The target is a LOB domain-containing protein from Prunus.

Target sequence: MENRDQGAAQNHACASCKQQRRKCDETCEMAPYFPASRYSEFQNAHKIFGVSNIQKIMAMAAPDRRQAAAESILTEGNARKNYPVHGCLGIIRGLNAQIQGLERELHIMKQHLELCKEKEELDGKKNQSKEEDLQHDQSDGLNFPSQILPDLARL

Starting minibinder sequence: SIEEDEEKVKELREEIKELLEEIDDTDDLDEIIEKSEEIIEKLEQAIEALENIIEALELLIEAYKFILEGDERGDGQIEALNAILFGEEA

In silico complex, binder last:
Amino acid sequence: MENRDQGAAQNHACASCKQQRRKCDETCEMAPYFPASRYSEFQNAHKIFGVSNIQKIMAMAAPDRRQAAAESILTEGNARKNYPVHGCLGIIRGLNAQIQGLERELHIMKQHLELCKEKEELDGKKNQSKEEDLQHDQSDGLNFPSQILPDLARL
Amino acid sequence: SIEEDEEKVKELREEIKELLEEIDDTDDLDEIIEKSEEIIEKLEQAIEALENIIEALELLIEAYKFILEGDERGDGQIEALNAILFGEEA
């Protein structure tokens, strides 16, 4: 029991039809990919592509690639909200910088772990051979203060 | 999904921070080794999650390029879309 009431149709319309202020019915080819629940994201993409270009992109995609095309459109629009010039490429550059930082921290942690394990083996050999040794005093450079790994605290 | 991987990275960063603080608070070598191994595992997981996000974004960008290359008109509309999506040098 639905009517073609223009006001009611906008509230139930997919994001594309809502943006165009058109009635949306069960034959709409955009509805499966741009549901009303993602209207805010569609508005971001609309600012970048325009509805006409979004429709062209969706029509050029093969049916089995249309969900990916829709997600790509929405993701680029969202990315350009915070990165107006570079979009998703800007996000990728930032992620690569984060990876490089984590890889440096990982390298430092692995080196320090090896030193700790080497000290553990030496302590084990001391305990095995002699008991009157005073242990301690060989833990120099084994500290892991947060200042050694600043990228983890900041990034 | 990208959102799940982003949340995982945030959680891993907090867990690593807590482990580093625990290391600073102990002189027990066995505890330092155990927590350092946990940090290494969490760093590797965080790097993997970030790489998954990058791969997903690169696949999305490749889908754009594939769709745009299928349009053989080559007119100003395609050039404008490329400039918007990929930041053409001008």
């Amino acid at each position: 029991m639905e009517n073609r009431d223009q006001g009611a149709a906008q509230n139930h319309a997919c994001a594309s039809c809502k943006q165009q202020r058109r009635k949306c019915d069960e034959t709409c080819e955009m509805a499966p990919y741009f549901p009303a629940s993602r209207y805010s994201e569609f508005q971001n993409a609309h600012k970048i592509f325009g509805v006409s270009n979004i429709q062209k992109i969706m029509a050029m995609a093969a049916p089995d690639r249309r969900q990916a095309a829709a997600e790509s459109i929405l993701t680029e629009g969202n990315a350009r909200k915070n990165y107006p010039v570079h979009g998703c490429l800007g996000i990728i550059r930032g992620l690569n910088a984060q990876i490089q930082g984590l890889e440096r921290e990982l390298h430092i942690m692995k080196q320090h772990l090896e030193l700790c394990k080497e000290k553990e083996e030496l302590d084990g050999k001391k305990n095995q051979s002699k008991e009157e040794d005073l242990q301690h005093d060989q833990s120099d450079g084994l500290n892991f203060p947060s200042q050694i790994l600043p990228d983890l605290a900041r990034l | 999904s990208i959102e799940e991987d982003e949340e995982k990275v945030k959680e891993l960063r907090e867990e690593i921070k807590e482990l580093l603080e625990e290391i600073d608070d102990t002189d027990d070598l066995d505890e330092i080794i155990e927590k350092s191994e946990e940090i290494i595992e969490k760093l590797e997981q965080a790097i993997e999650a970030l790489e998954n996000i990058i791969e997903a974004l690169e696949l999305l960008i490749e889908a754009y390029k594939f769709i745009l290359e299928g349009d053989e008109r080559g007119d100003g509309q395609i050039e404008a879309l490329n400039a918007i999506l990929f930041g053409e040098e001008a």

Every structure and binding outcome described here comes from computational prediction, not from measurement.

## Candidate 1

The first mutation is Ala63 to Phe in the binder's second helix, where alanine only grazes target Arg65 and Ser72. It is predicted to be tolerated. The ring rests against target Arg65, Ala68 and Ala69, but the added contact brings no clear benefit, so the starting design remains the baseline.

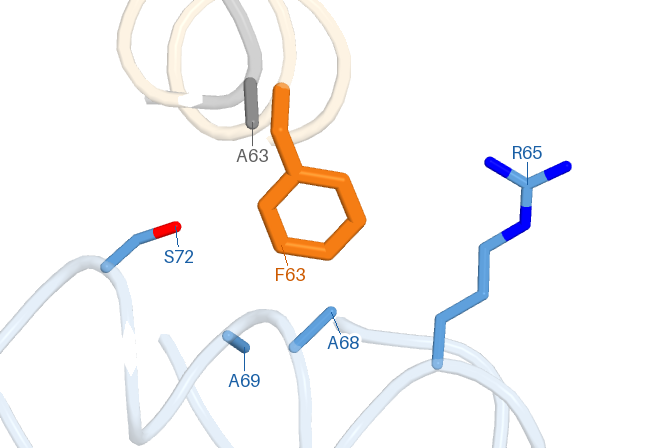
Ala63 to Phe, with the old side chain gray, the new one orange, and target Arg65, Ala68, Ala69 and Ser72 blue. Here and below, any dashes link polar atoms that lie close in one sampled model; the discussion ignores those that don't recur across predictions.

## Candidate 2

Ile39 to Val trims a second-helix side chain that lies against target Met109. Predicted binding is essentially unchanged, and the baseline stays. Valine still reaches Met109, which suggests that the missing methyl group is dispensable.

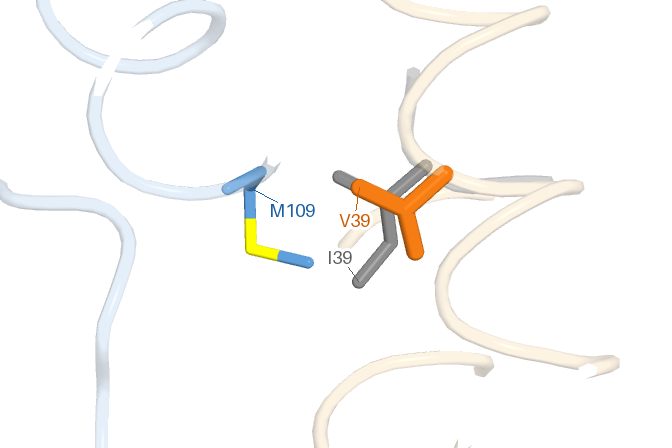
Ile39 to Val beside target Met109.

## Candidate 3

Ser36 to Thr in the second helix comes with Ile78 to Leu in the third. The serine brushes target Met109, Leu113 and Phe144, while the isoleucine has no consistent partner. The pair performs like the baseline in silico and is not kept, although Thr36 settles against target Met109 and Leu113, and Leu78 against target Met60.

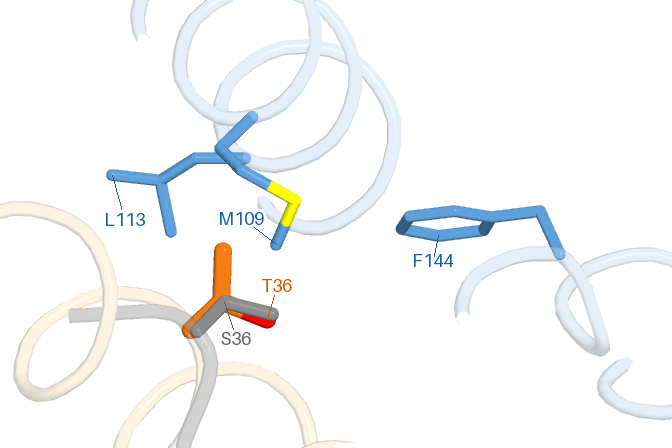
Ser36 to Thr with target Met109, Leu113 and Phe144.

## Candidate 4

Leu43 to Lys and Tyr64 to Phe both fall in the second helix. The leucine contacts target Glu105, Leu106 and Leu152, and the tyrosine contacts target Ser72. Together they are predicted to improve binding, and this becomes the baseline.

Lys43 lays its hydrocarbon stem along target Leu102 and Leu106 and forms a salt bridge with Glu105. Phe64 nestles among target Phe49, Ile57, Ser72 and Ile73. Lysine plausibly suits a greasy patch with an acidic edge, while a ring without a hydroxyl is easier to bury. Either mutation, or both, could account for the gain.

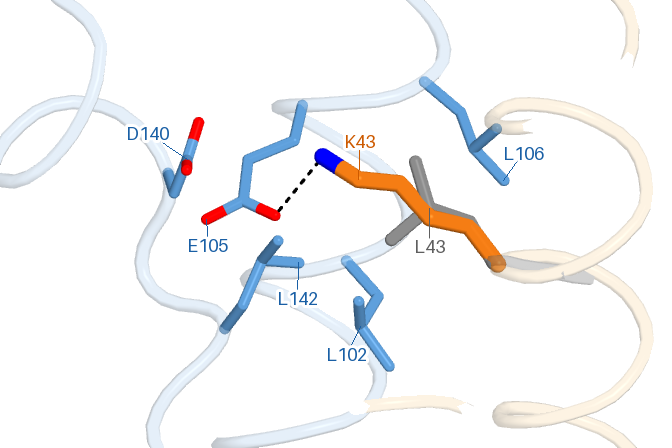
Leu43 to Lys near target Leu102, Glu105 and Leu106, with the old binder overlaid on the new pose.

## Candidate 5

Ser36 to Thr now appears alone, replacing a serine in faint contact with target Met109 and Leu113. By the model, this candidate is about as likely to bind as the baseline, which stands. Threonine's extra methyl group fits more closely against both residues, apparently adding too little to matter.

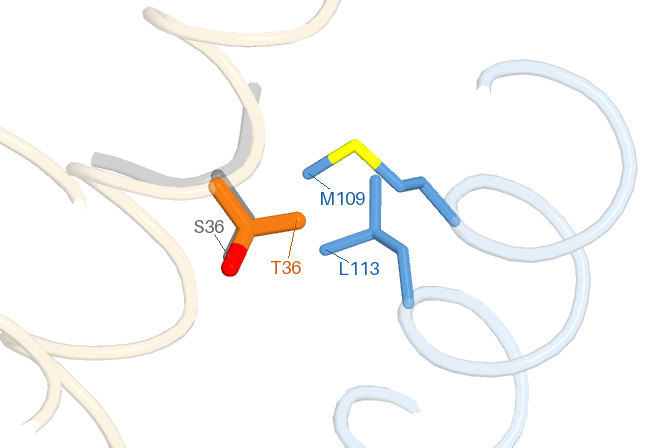
Ser36 to Thr beside target Met109 and Leu113.

## Candidate 6

Ile67 to Leu moves the branch point of a side chain late in the second helix that touches target Met60, Ala61 and Ala69. The mutation is predicted to be tolerated but is not adopted. Leucine loses Ala69 and retains Met60 and Ala61, so the exact hydrophobic shape may be unimportant here.

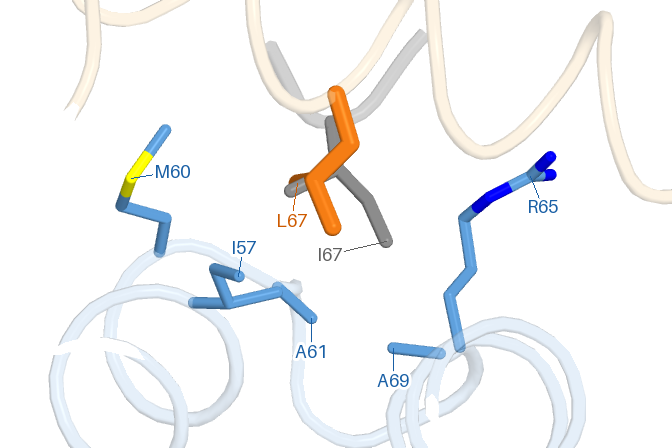
Ile67 to Leu among target Ile57, Met60, Ala61, Arg65 and Ala69.

## Candidate 7

Ile61 to Leu and Phe64 to Lys alter adjacent turns of the second helix. The isoleucine meets target Cys88 and Leu89, and the ring meets target Phe49, Ile57, Ser72 and Ile73. The combination is predicted to impair binding and is dropped.

Leu61 keeps the same partners, but the binder shifts, and its Leu60 loses a backbone hydrogen bond to target Ser72. Lys64 makes a salt bridge with target Glu76 while approaching the like-charged Arg80. That charge pair probably cannot repay the lost hydrophobic burial, though the two mutations are not tested separately.

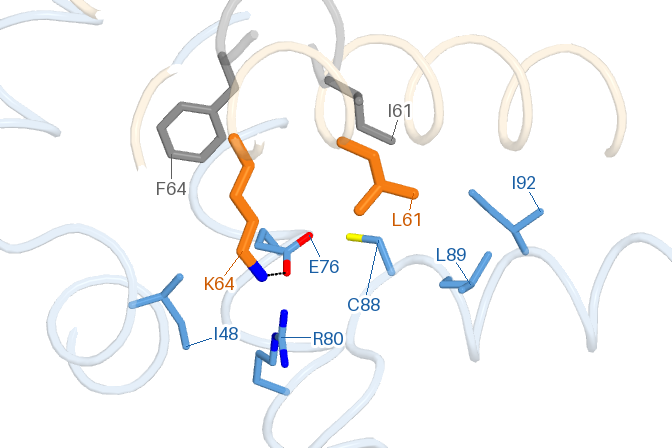
Phe64 to Lys and Ile61 to Leu near target Glu76, Arg80, Cys88 and Leu89, with the old binder overlaid on the new pose.

## Candidate 8

Ile33 to Ser and Leu50 to Ala shrink two second-helix residues. The isoleucine lies against target Leu113, Cys116, Lys117 and Glu120, and the leucine against target Ile99. The result is comparable by the score, and the baseline is unchanged.

Ser33 only skims target Leu113 and Lys117, and binder Leu29 loses target Cys116 and Glu120, while Ala50 still reaches target Ile99. Perhaps the long helix has enough contact elsewhere to absorb some loosening at one end.

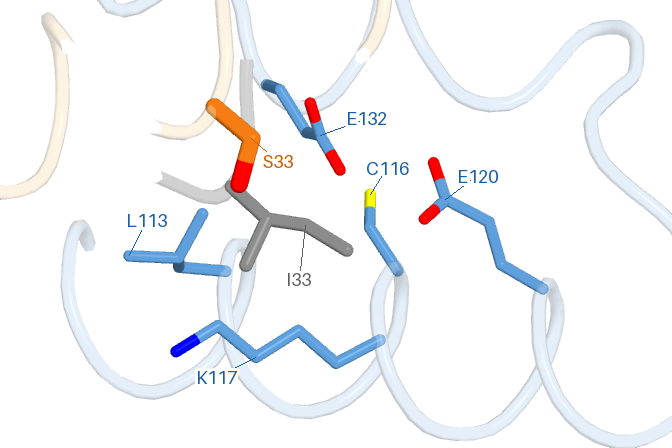
Ile33 to Ser with target Leu113, Cys116, Lys117 and Glu120.

## Candidate 9

Leu68 to Ile in the second helix accompanies Phe86 to Glu in the third. The old residues make only glancing contact, with target Met60 and Leu89 respectively. This candidate underperforms in silico and is set aside.

In a shifted pose, Ile68 meets target Phe49, and Glu86 makes a backbone hydrogen bond with target Arg65. Binder Asp71, Gln77 and Leu81 lose contacts with target Met60, Lys56 and Asn53, respectively. The rearrangement may be the cost, but it cannot be assigned to either mutation.

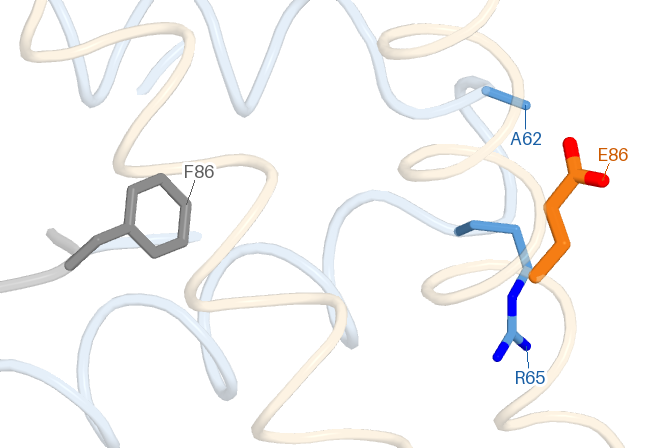
Phe86 to Glu near target Ala62 and Arg65, with the old binder overlaid on the new pose.

## Candidate 10

Asp71 to Asn removes a charge from the loop between the binder's second and third helices, where aspartate rests on target Met60. The mutation is predicted to be advantageous and joins the baseline.

Asn71 also rests on Met60. A neutral amide may be more comfortable against that nonpolar side chain than a carboxylate, which is costly to shield from water. Elsewhere, binder Leu20 gains target Leu152, binder Lys43 gains target Leu155, and binder Phe64 trades target Phe49 for Glu76, so the benefit need not be purely local.

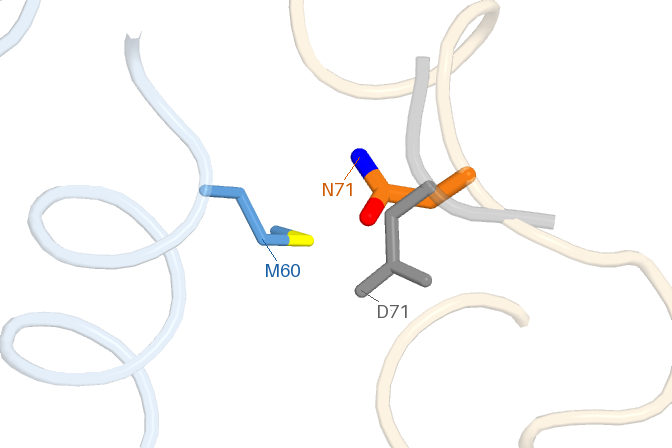
Asp71 to Asn beside target Met60.

## Candidate 11

Glu51 to Asp shortens a second-helix acid close to the like-charged target Glu103. With it, Leu81 to Asp replaces a third-helix residue lying against target Phe49, Asn53 and Ile57. By the model, this candidate is less likely to bind, and neither mutation is kept.

Asp51 leaves target Glu103 and just brushes Ile99, while Asp81 retains only a trace of contact with target Asn53. Putting a short, charged group at a largely hydrophobic patch likely outweighs any relief of repulsion, although the pairing leaves this uncertain.

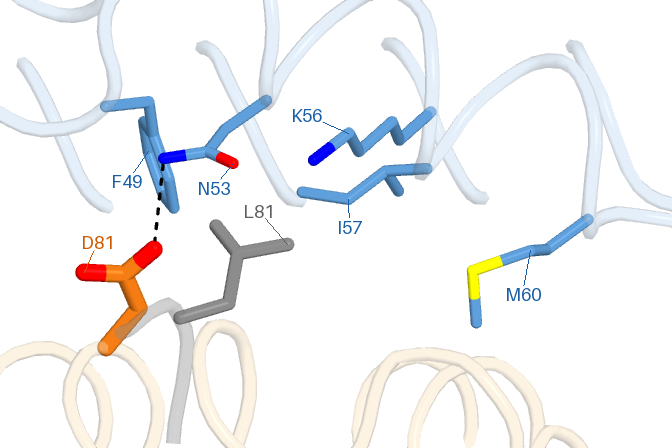
Leu81 to Asp with target Phe49, Asn53, Lys56, Ile57 and Met60.

## Candidate 12

Ala63 to Phe returns on the current baseline, where alanine lightly touches target Ala68 and Ser72. Again it is predicted to be tolerated and is not carried forward. The ring covers target Arg65, Ala68, Ala69 and Ser72, showing that broader contact need not improve a prediction.

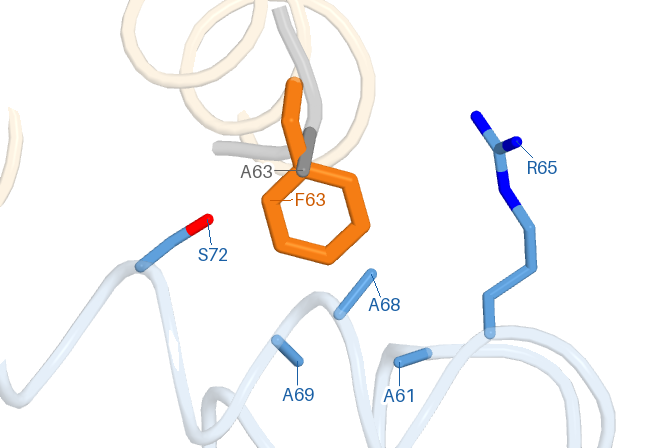
Ala63 to Phe against target Arg65, Ala68, Ala69 and Ser72.

## Candidate 13

Phe86 to Ile replaces a third-helix ring that hardly reaches target Leu89. The mutation is predicted to be damaging, so phenylalanine stays.

Isoleucine has the same marginal contact, so its direct partner does not explain the result. Binder Asp75 does lose its salt bridge to target Lys56, and binder Gln77 a hydrogen bond to target Ser52. The ring may therefore help position this part of the binder.

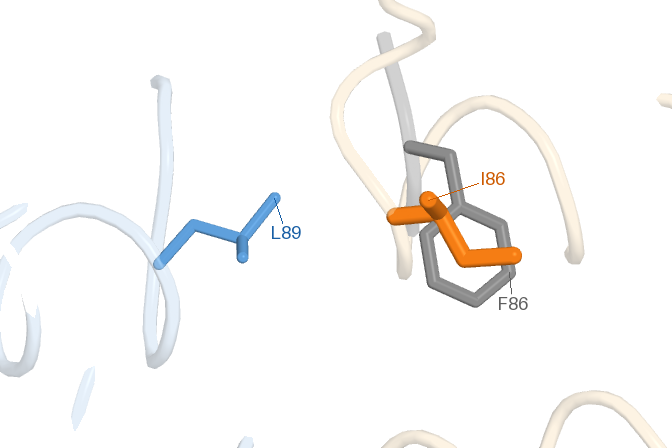
Phe86 to Ile near target Leu89.

## Candidate 14

Ile84 to Gln makes a third-helix position polar. The isoleucine leans on target Phe49 and has a backbone hydrogen bond with target Arg80. Predicted binding holds about level, and the baseline stays. Glutamine only grazes target Ile48 and Arg80, but binder Phe64 picks up target Phe49 and binder Leu68 reaches target Ile57, which may compensate.

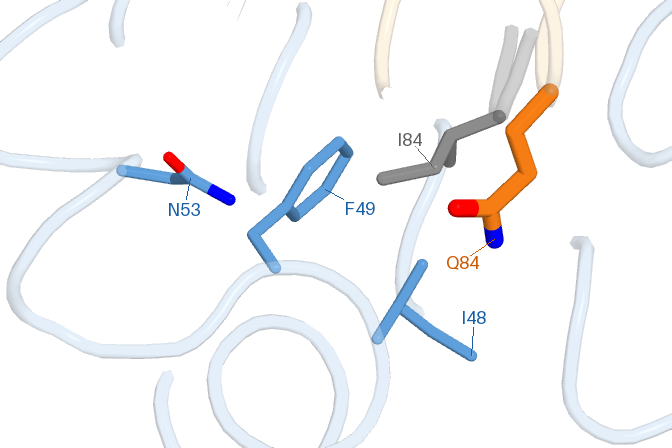
Ile84 to Gln with target Ile48, Phe49 and Asn53.

## Candidate 15

Ile54 to Met lengthens a side chain in the middle of the second helix, next to target Leu95 and Asn96. The candidate matches the baseline in silico and does not replace it. Methionine also reaches target Ile92 and Ile99, but the cost of ordering a flexible chain may cancel that gain.

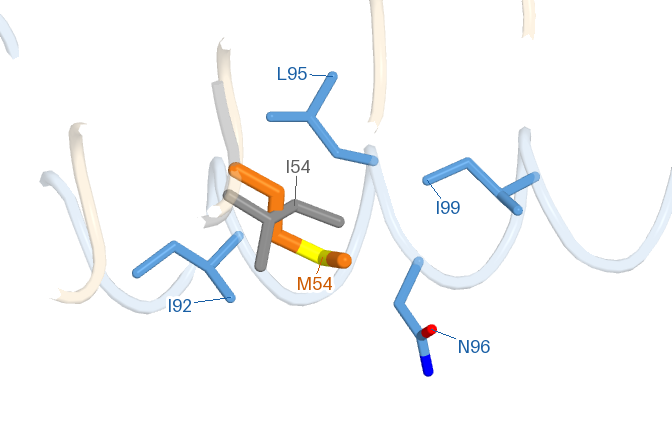
Ile54 to Met among target Ile92, Leu95, Asn96 and Ile99.

## Candidate 16

Leu50 to Phe and Phe64 to Tyr enlarge two second-helix residues. The leucine touches target Ile99, and the phenylalanine touches target Ile57, Ser72, Ile73 and Glu76. This candidate is far inferior by the score and is discarded.

Phe50 spreads over target Leu95, Gln98, Ile99 and Leu102, while binder Arg13 loses its hydrogen bond to Gln98. Tyr64 keeps only target Ile57. A poorly accommodated hydroxyl would agree with tyrosine's sparse contact in the starting design, but the bulk at position 50 could also be responsible.

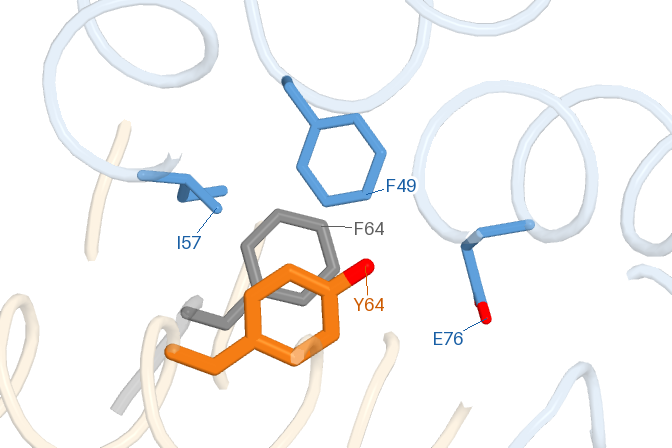
Phe64 to Tyr near target Phe49, Ile57 and Glu76, with the old binder overlaid on the new pose.

## Candidate 17

Ser36 to Thr is tried with the serine now at the fringe of target Met109, Leu113, Leu149 and Leu152. It is predicted to be neutral and is left out. Threonine sits more firmly on Met109, Leu113 and Leu152, yet either small residue seems adequate.

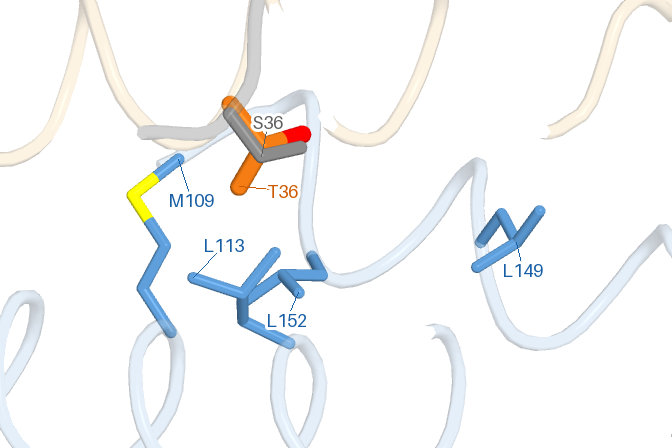
Ser36 to Thr with target Met109, Leu113, Leu149 and Leu152.

## The final design and what the target favors

The best design overall is candidate 10, which carries Leu43 to Lys, Tyr64 to Phe and Asp71 to Asn. It far outperforms the starting design in silico, and its interface is predicted with confidence.

Final sequence: SIEEDEEKVKELREEIKELLEEIDDTDDLDEIIEKSEEIIEKKEQAIEALENIIEALELLIEAFKFILEGNERGDGQIEALNAILFGEEA

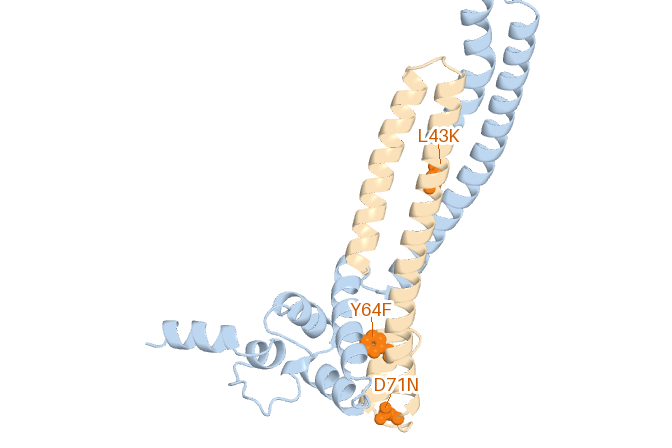
The final complex, with the target pale blue, the binder pale orange, and the mutated binder side chains Lys43, Phe64 and Asn71 as orange spheres.

The predictions favor a long helix with a hydrophobic face. Binder Ile40, Ile47, Ile53, Ile54, Leu57 and Ile61 follow the target's helical surface from Cys88 to Lys110. Complementary charges flank that face: binder Glu37, Lys43 and Glu44 pair with target Lys117, Glu105 and Lys110, respectively.

Around target Phe49, Ile57, Met60 and Ile73, the model favors phenylalanine at binder position 64, leucine at 81 and neutral asparagine at 71. Only the last of these is supported by a mutation made alone. Binder Phe86 is also preferred, despite its scant contact with the target.

The changes to avoid, by these predictions, are isoleucine at binder position 86 and, on the less certain evidence of paired mutations, charge at 64, 81 or 86 and Tyr64 combined with Phe50. Extra packing at binder positions 36, 54 and 63 is tolerated but offers no clear predicted gain.